# Single-residue edits in a minibinder against glycine cleavage system H protein

The target was the glycine cleavage system H protein from Fungi incertae sedis.

Target sequence: MTNLLCPPSTYPHHSVPLARRYTKEHEWVSVDGAVGTVGISDYAQQALGDVVFVELPEVGKEVEKGSQVAAVESVKAASDIYAPVTGKVVEANEELAKNPTWINESPYEKGWICKIQLSNPAEFETLLNEESYKVHVEESAH

Starting binder sequence: SRAEAQRALEALNEELFELLEMVRDALEQAEANRGEEERSGAYDRRATVLGAMIIATRRRMKEIERAQ

Here is the predicted structure of the unmutated complex.
Amino acid sequence: MTNLLCPPSTYPHHSVPLARRYTKEHEWVSVDGAVGTVGISDYAQQALGDVVFVELPEVGKEVEKGSQVAAVESVKAASDIYAPVTGKVVEANEELAKNPTWINESPYEKGWICKIQLSNPAEFETLLNEESYKVHVEESAH
Amino acid sequence: SRAEAQRALEALNEELFELLEMVRDALEQAEANRGEEERSGAYDRRATVLGAMIIATRRRMKEIERAQ
Repeated sequence: MTNLLCPPSTYPHHSVPLARRYTKEHEWVSVDGAVGTVGISDYAQQALGDVVFVELPEVGKEVEKGSQVAAVESVKAASDIYAPVTGKVVEANEELAKNPTWINESPYEKGWICKIQLSNPAEFETLLNEESYKVHVEESAH
Repeated sequence: SRAEAQRALEALNEELFELLEMVRDALEQAEANRGEEERSGAYDRRATVLGAMIIATRRRMKEIERAQ
């Protein structure tokens, strides 16, 4: 006999994604508790073209908002990646060493670059939300 | 001098381009040889070494740019 009951916690909590916020330089961050996951936007990866190499930060590095935390290289272009928030790098996506094109194929999921433990959570609130970032991109594209 | 810095940056940029092509090739070869662990692993290690060289090359370029 098949049971049709679903636990209440599987519906609303699992269907609400963490909000991403953005810098004007096309980095994104999404925060879960005290930790922010960082990557580059779909717009940024399209502008770079096929990524060949990612310079990842060392775990334990202290960064300030706006300082360089990583770099992304294609054969045609390079982009320094600036920390969207102040804190300590607690994880780097080592899979990008073998799979740099995940940044192109999956910029918001598999293509994350590093995780920063926030020392100043208020900085997240100063970043562009999804709607404001779309306006920024539209103004830049033309 | 500015002219010497420009020539150095051009040479480093050519090195960087070659290194990027070499890392792309190494990663493609690692994937193409996935069924032969020793050979595939050798290409993965080559990509790691090339990555370190890319980092060093970019740092030298930034140092030259800052000295301008």

All structures and outcomes were computed rather than measured, with each effect obtained by comparing how predicted interfaces scored.

## p.Leu27Phe

The edit p.Leu27Phe, in binder helix 1, was predicted to impair binding severely relative to the starting design, which remained the incumbent. Leucine had rested against Lys98 and Pro100 in a helical part of the target, whereas the phenylalanine variant could not be placed reliably. The rigid ring may have been too bulky for this surface.

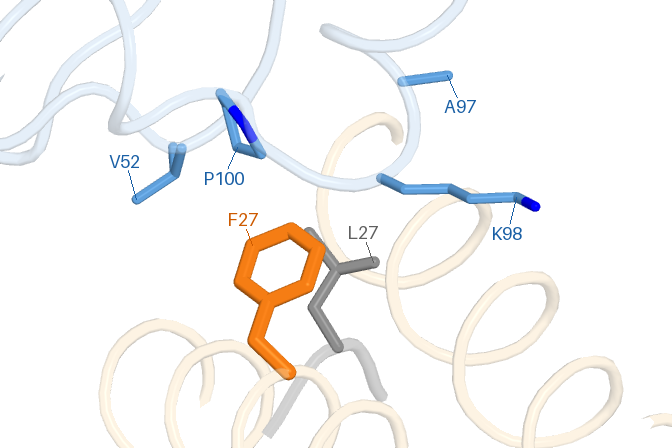
The edit p.Leu27Phe, with the old side chain gray, the new one orange, and target Val52, Ala97, Lys98 and Pro100 blue. The close-ups each come from a single predicted structure, whose polar contacts are dashed; the text counts only contacts that most of the models share.

## p.Leu16Arg

With p.Leu16Arg in helix 1, the modelled interaction became stronger. Leucine had only grazed Glu73 on a target strand, but arginine formed a salt bridge with it, suggesting that a long, positive side chain suited this acidic neighbor. Binder Phe17 replaced Leu20 in packing against target Val75, and binder Val23 gained contact with target Val52. This variant became the incumbent.

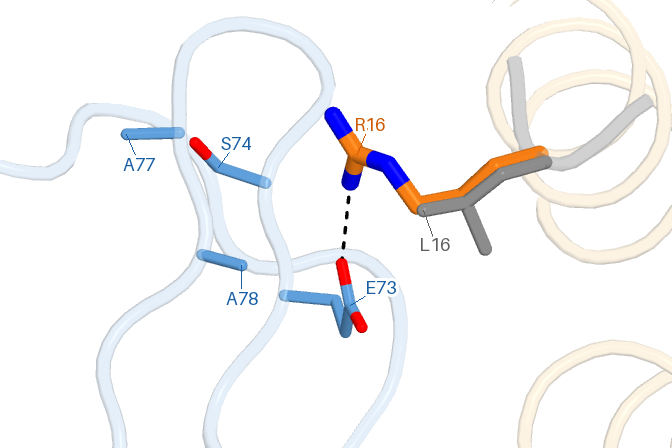
The edit p.Leu16Arg beside target Glu73, Ser74, Ala77 and Ala78.

## p.Phe17Lys

The neighboring edit p.Phe17Lys was predicted to improve binding and was carried forward. Like phenylalanine, lysine lay against Val75 in a target loop, and binder Leu20 regained its contact with that valine. Removing the bulky ring may have let the helix settle better against the loop.

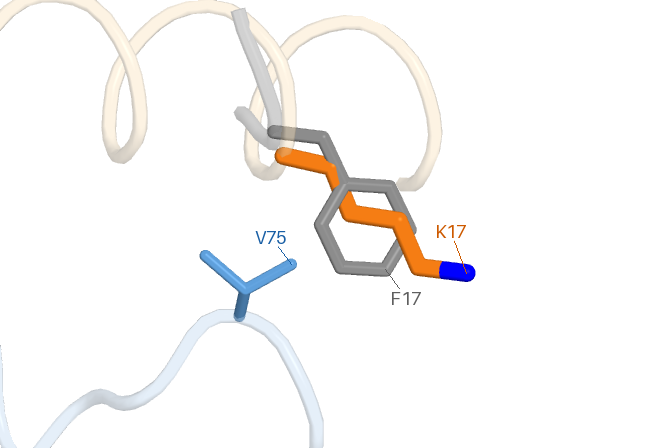
The edit p.Phe17Lys with target Val75.

## p.Gly51Ser

In helix 2, p.Gly51Ser was predicted to destabilize the complex greatly and was not retained. Glycine had scarcely reached Phe53 on a target strand, while serine pressed against it. The added contact probably represented crowding, since the absence of a side chain can let an aromatic ring approach a helix closely.

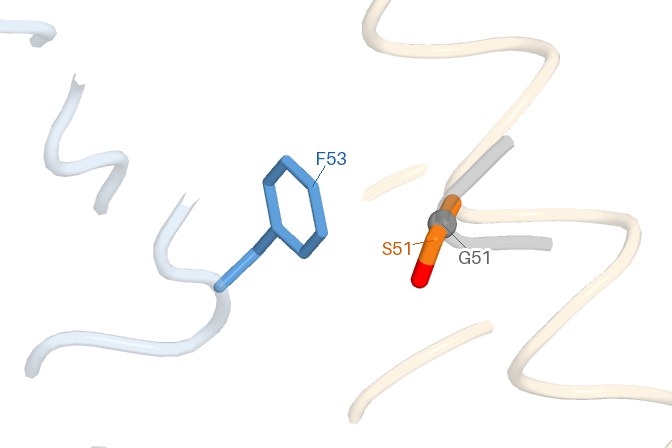
The edit p.Gly51Ser with target Phe53.

## p.Leu20Arg

The helix 1 variant p.Leu20Arg was far inferior to the incumbent by the score. Leucine had nestled among target Val52, Glu73 and Val75, and arginine yielded no dependable arrangement of the complex. Although Glu73 offered an opposite charge, a long, charged side chain presumably fitted poorly between the valines.

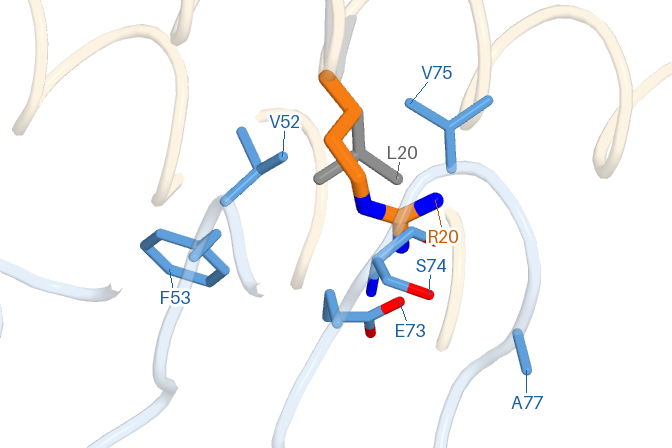
The p.Leu20Arg variant laid onto the incumbent's pose, with target Val52, Phe53, Glu73, Ser74, Val75 and Ala77.

## p.Gly51Met

The variant carrying p.Gly51Met was predicted to bind much more weakly, so glycine stayed. Methionine packed against target Phe53, which glycine had only brushed, but binder Ile54 lost that ring and binder Leu27 lost target Pro100. Together with the serine result, this suggested that a side chain here, polar or nonpolar, disturbed the fit of helix 2.

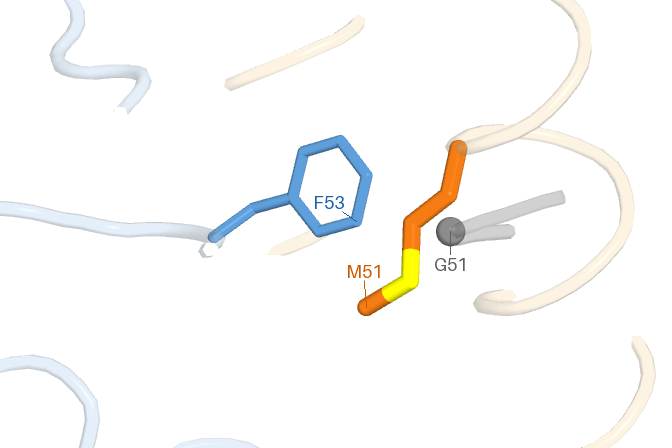
The edit p.Gly51Met beside target Phe53.

## p.Lys17Thr

Predicted binding was essentially unchanged by p.Lys17Thr, and the incumbent kept lysine. Threonine made only marginal contact with target Val75, against which lysine had packed. Neither that packing nor the positive charge therefore seemed necessary, and the earlier gain at this position more likely came from removing phenylalanine.

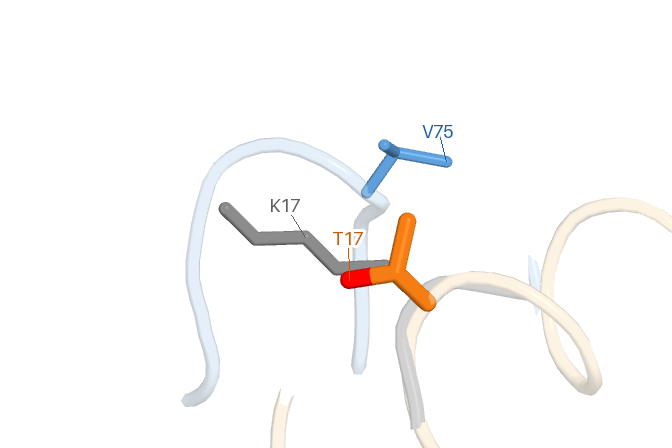
The edit p.Lys17Thr beside target Val75.

## p.Arg24Ile

The modelled interaction became far weaker with p.Arg24Ile in helix 1, and the edit was discarded. Arginine had lain against target Val52, but the position of the isoleucine variant on the target was uncertain. The old contact did not explain the result, because isoleucine would ordinarily suit a neighboring valine.

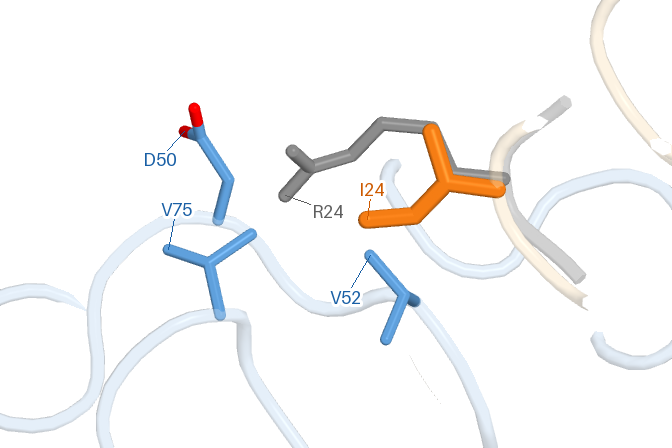
The edit p.Arg24Ile with target Asp50, Val52 and Val75.

## p.Leu20Ile

The edit p.Leu20Ile was predicted to impair binding sharply, leaving the incumbent in place. Isoleucine met target Val52, Glu73 and Val75 just as leucine had, so the contacts offered no explanation. Branching closer to the backbone may have altered the fit or suited the helix less well.

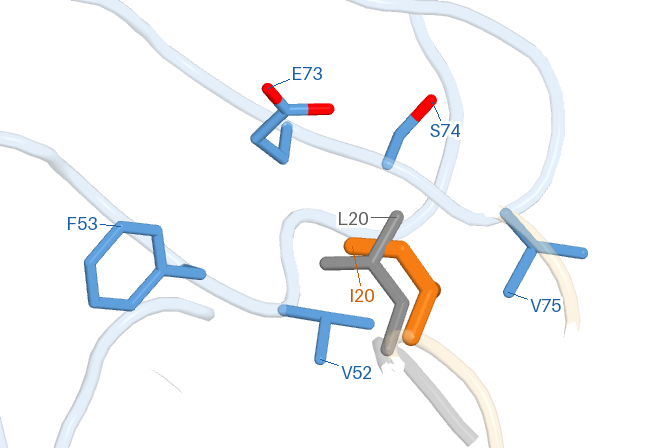
The edit p.Leu20Ile among target Val52, Phe53, Glu73, Ser74 and Val75.

## p.Arg16Ala

By the score, p.Arg16Ala was far inferior, and arginine was retained. In the incumbent, Arg16 formed a salt bridge with target Glu73 and a hydrogen bond to the backbone of target Ser74. A methyl side chain could supply neither, and the variant had no reliable placement, supporting the inference that these polar contacts anchored helix 1.

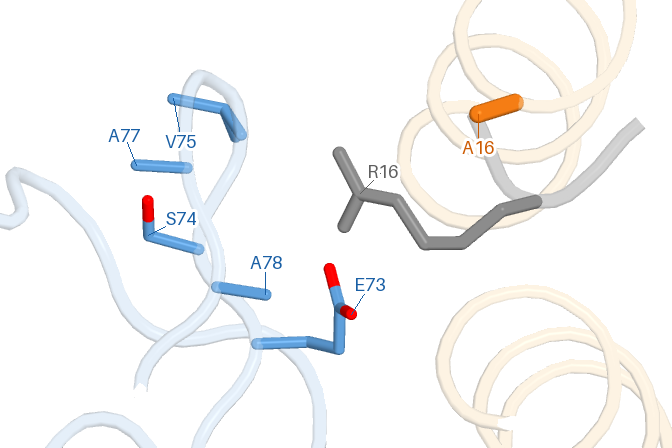
The edit p.Arg16Ala with target Glu73, Ser74, Val75, Ala77 and Ala78.

## p.Leu20Val

The p.Leu20Val variant was predicted to bind far more weakly and was set aside. Valine preserved leucine's contacts with target Val52 and Val75 but no longer reached Glu73. Binder Arg24 gained packing against target Val75, while binder Arg16 lost its hydrogen bond to the target Ser74 backbone. The shorter side chain apparently matched the site's shape poorly.

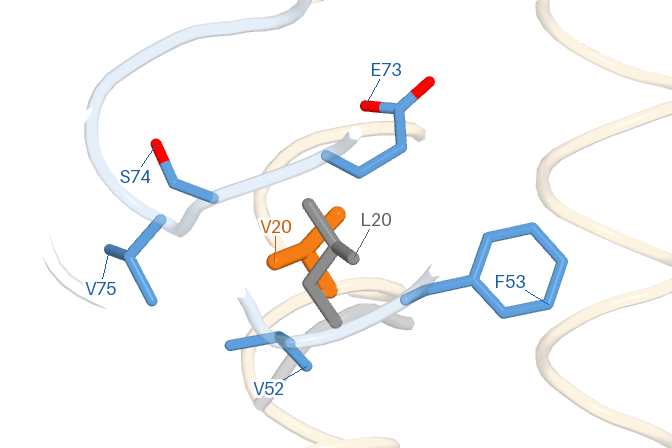
The edit p.Leu20Val among target Val52, Phe53, Glu73, Ser74 and Val75.

## p.Leu20Met

Introducing p.Leu20Met was predicted to destabilize the complex severely, so the incumbent stood. Whereas leucine had fitted against target Val52, Glu73 and Val75, methionine gave no trustworthy binding geometry. Since methionine is also nonpolar and similar in size, hydrophobicity alone seemed insufficient here.

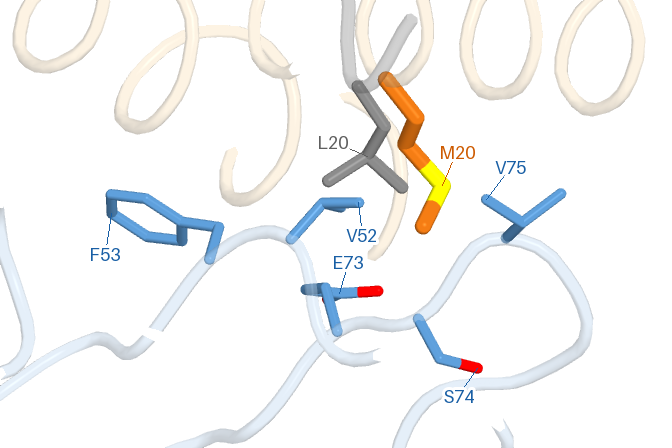
The edit p.Leu20Met with target Val52, Phe53, Glu73, Ser74 and Val75.

## p.Leu20Tyr

With p.Leu20Tyr, the modelled interaction grew much weaker, and leucine was kept. The complex was too uncertain to show what replaced the packing against target Val52, Glu73 and Val75. A large, flat ring was probably a poor match for the space leucine had occupied.

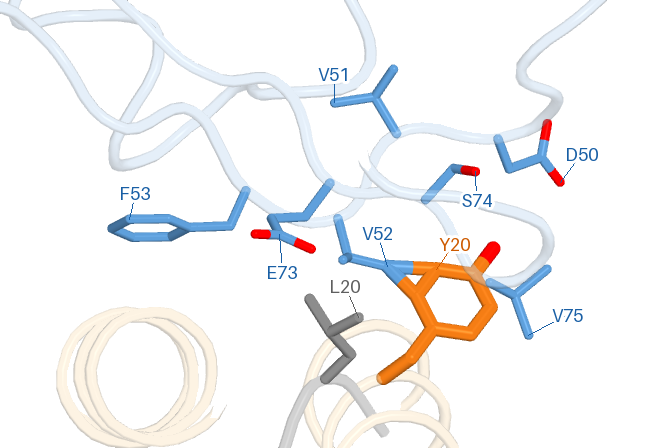
The edit p.Leu20Tyr with surrounding target residues, including Val52, Phe53, Glu73 and Val75.

## p.Glu21Leu

The helix 1 edit p.Glu21Leu was predicted to stabilize the complex and entered the incumbent. Glutamate had hardly contacted target Val75, whereas leucine packed against it, plausibly giving this nonpolar loop residue a more suitable partner than a carboxylate. Binder Arg24 lost its packing against target Val52, suggesting that this particular contact was dispensable.

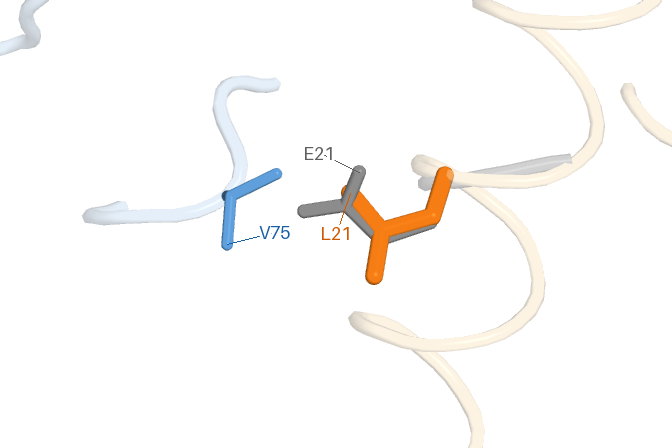
The edit p.Glu21Leu beside target Val75.

## p.Val23Phe

The variant with p.Val23Phe, also in helix 1, was predicted to bind more tightly and became the incumbent. Valine had contacted target Val52, and phenylalanine reached Phe53 as well. Binder Leu27 gained packing against target Lys98, as seen in the starting design. Binder Ile54 and Arg58 lost their contacts with target Glu73, including the Arg58 salt bridge, but broader coverage of the hydrophobic strand apparently outweighed these losses.

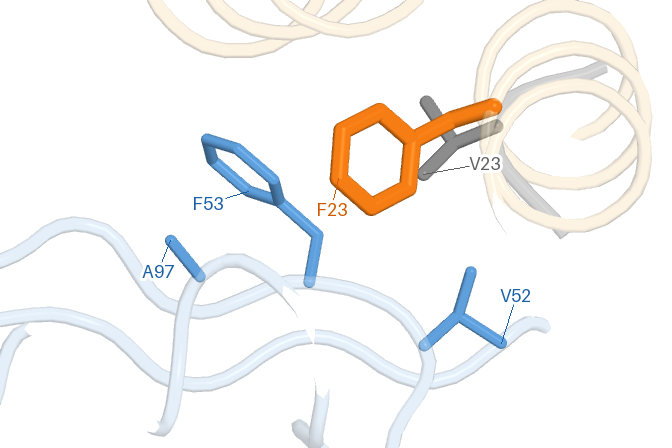
The edit p.Val23Phe with target Val52, Phe53 and Ala97.

## p.Leu20Trp

The edit p.Leu20Trp was far inferior by the score and was not adopted. Tryptophan kept leucine's packing against target Val52 and Val75, added Ser74, and exchanged packing against Glu73 for a hydrogen bond. Binder Arg58 also regained packing against that glutamate. However, binder Arg16 lost its hydrogen bonds to the target backbone at Ser74 and Val75, and binder Lys17 lost contact with Val75. The large indole may have displaced the loop from helix 1.

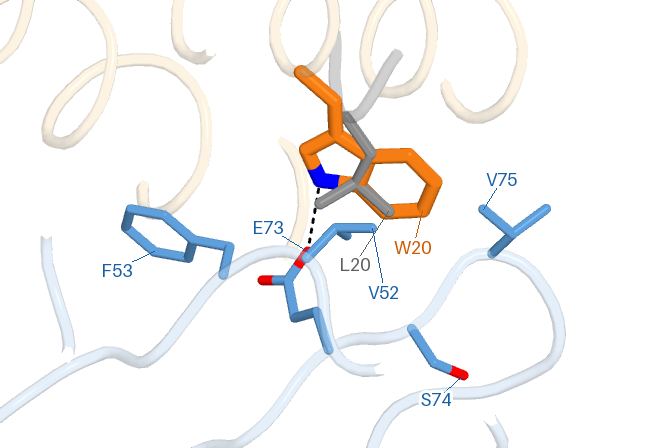
The edit p.Leu20Trp among target Val52, Phe53, Glu73, Ser74 and Val75.

## p.Leu16Arg, p.Phe17Lys, p.Glu21Leu and p.Val23Phe together

The best design combined these four edits. It was predicted to bind far more tightly than the starting design, and its interface was modelled with confidence.

Final binder sequence: SRAEAQRALEALNEERKELLLMFRDALEQAEANRGEEERSGAYDRRATVLGAMIIATRRRMKEIERAQ

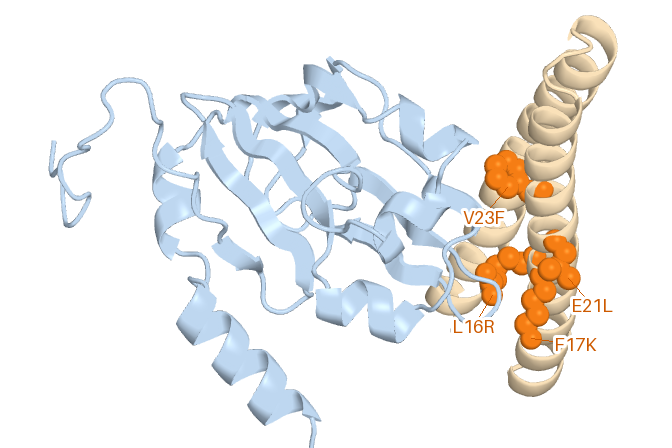
The whole final complex, with the target pale blue, the binder pale orange and the side chains that differ from the start as orange spheres.

On binder helix 1, the predictions favored arginine at position 16, pairing with target Glu73 and hydrogen bonding to the backbone of Ser74 and Val75. They also favored closely fitted nonpolar side chains: Leu20 among target Val52, Glu73 and Val75, Leu21 against Val75, Phe23 across Val52 and Phe53, and Leu27 against Lys98 and Pro100. Binder position 17 accepted lysine or threonine about equally.

On helix 2, the favored design kept Gly51, with Ile54 and Ile55 covering target Phe53. Binder Asp44 paired with target Lys98, and binder Arg58 and Lys62 with target Asp80, although neither these charged residues nor the isoleucines were tested by edits.

The predictions argued against phenylalanine at binder positions 17 and 27, alanine at 16, isoleucine in place of Arg24, added bulk at 51, and every replacement tried for Leu20. At positions 20 and 51 especially, shape appeared to matter more than additional contact.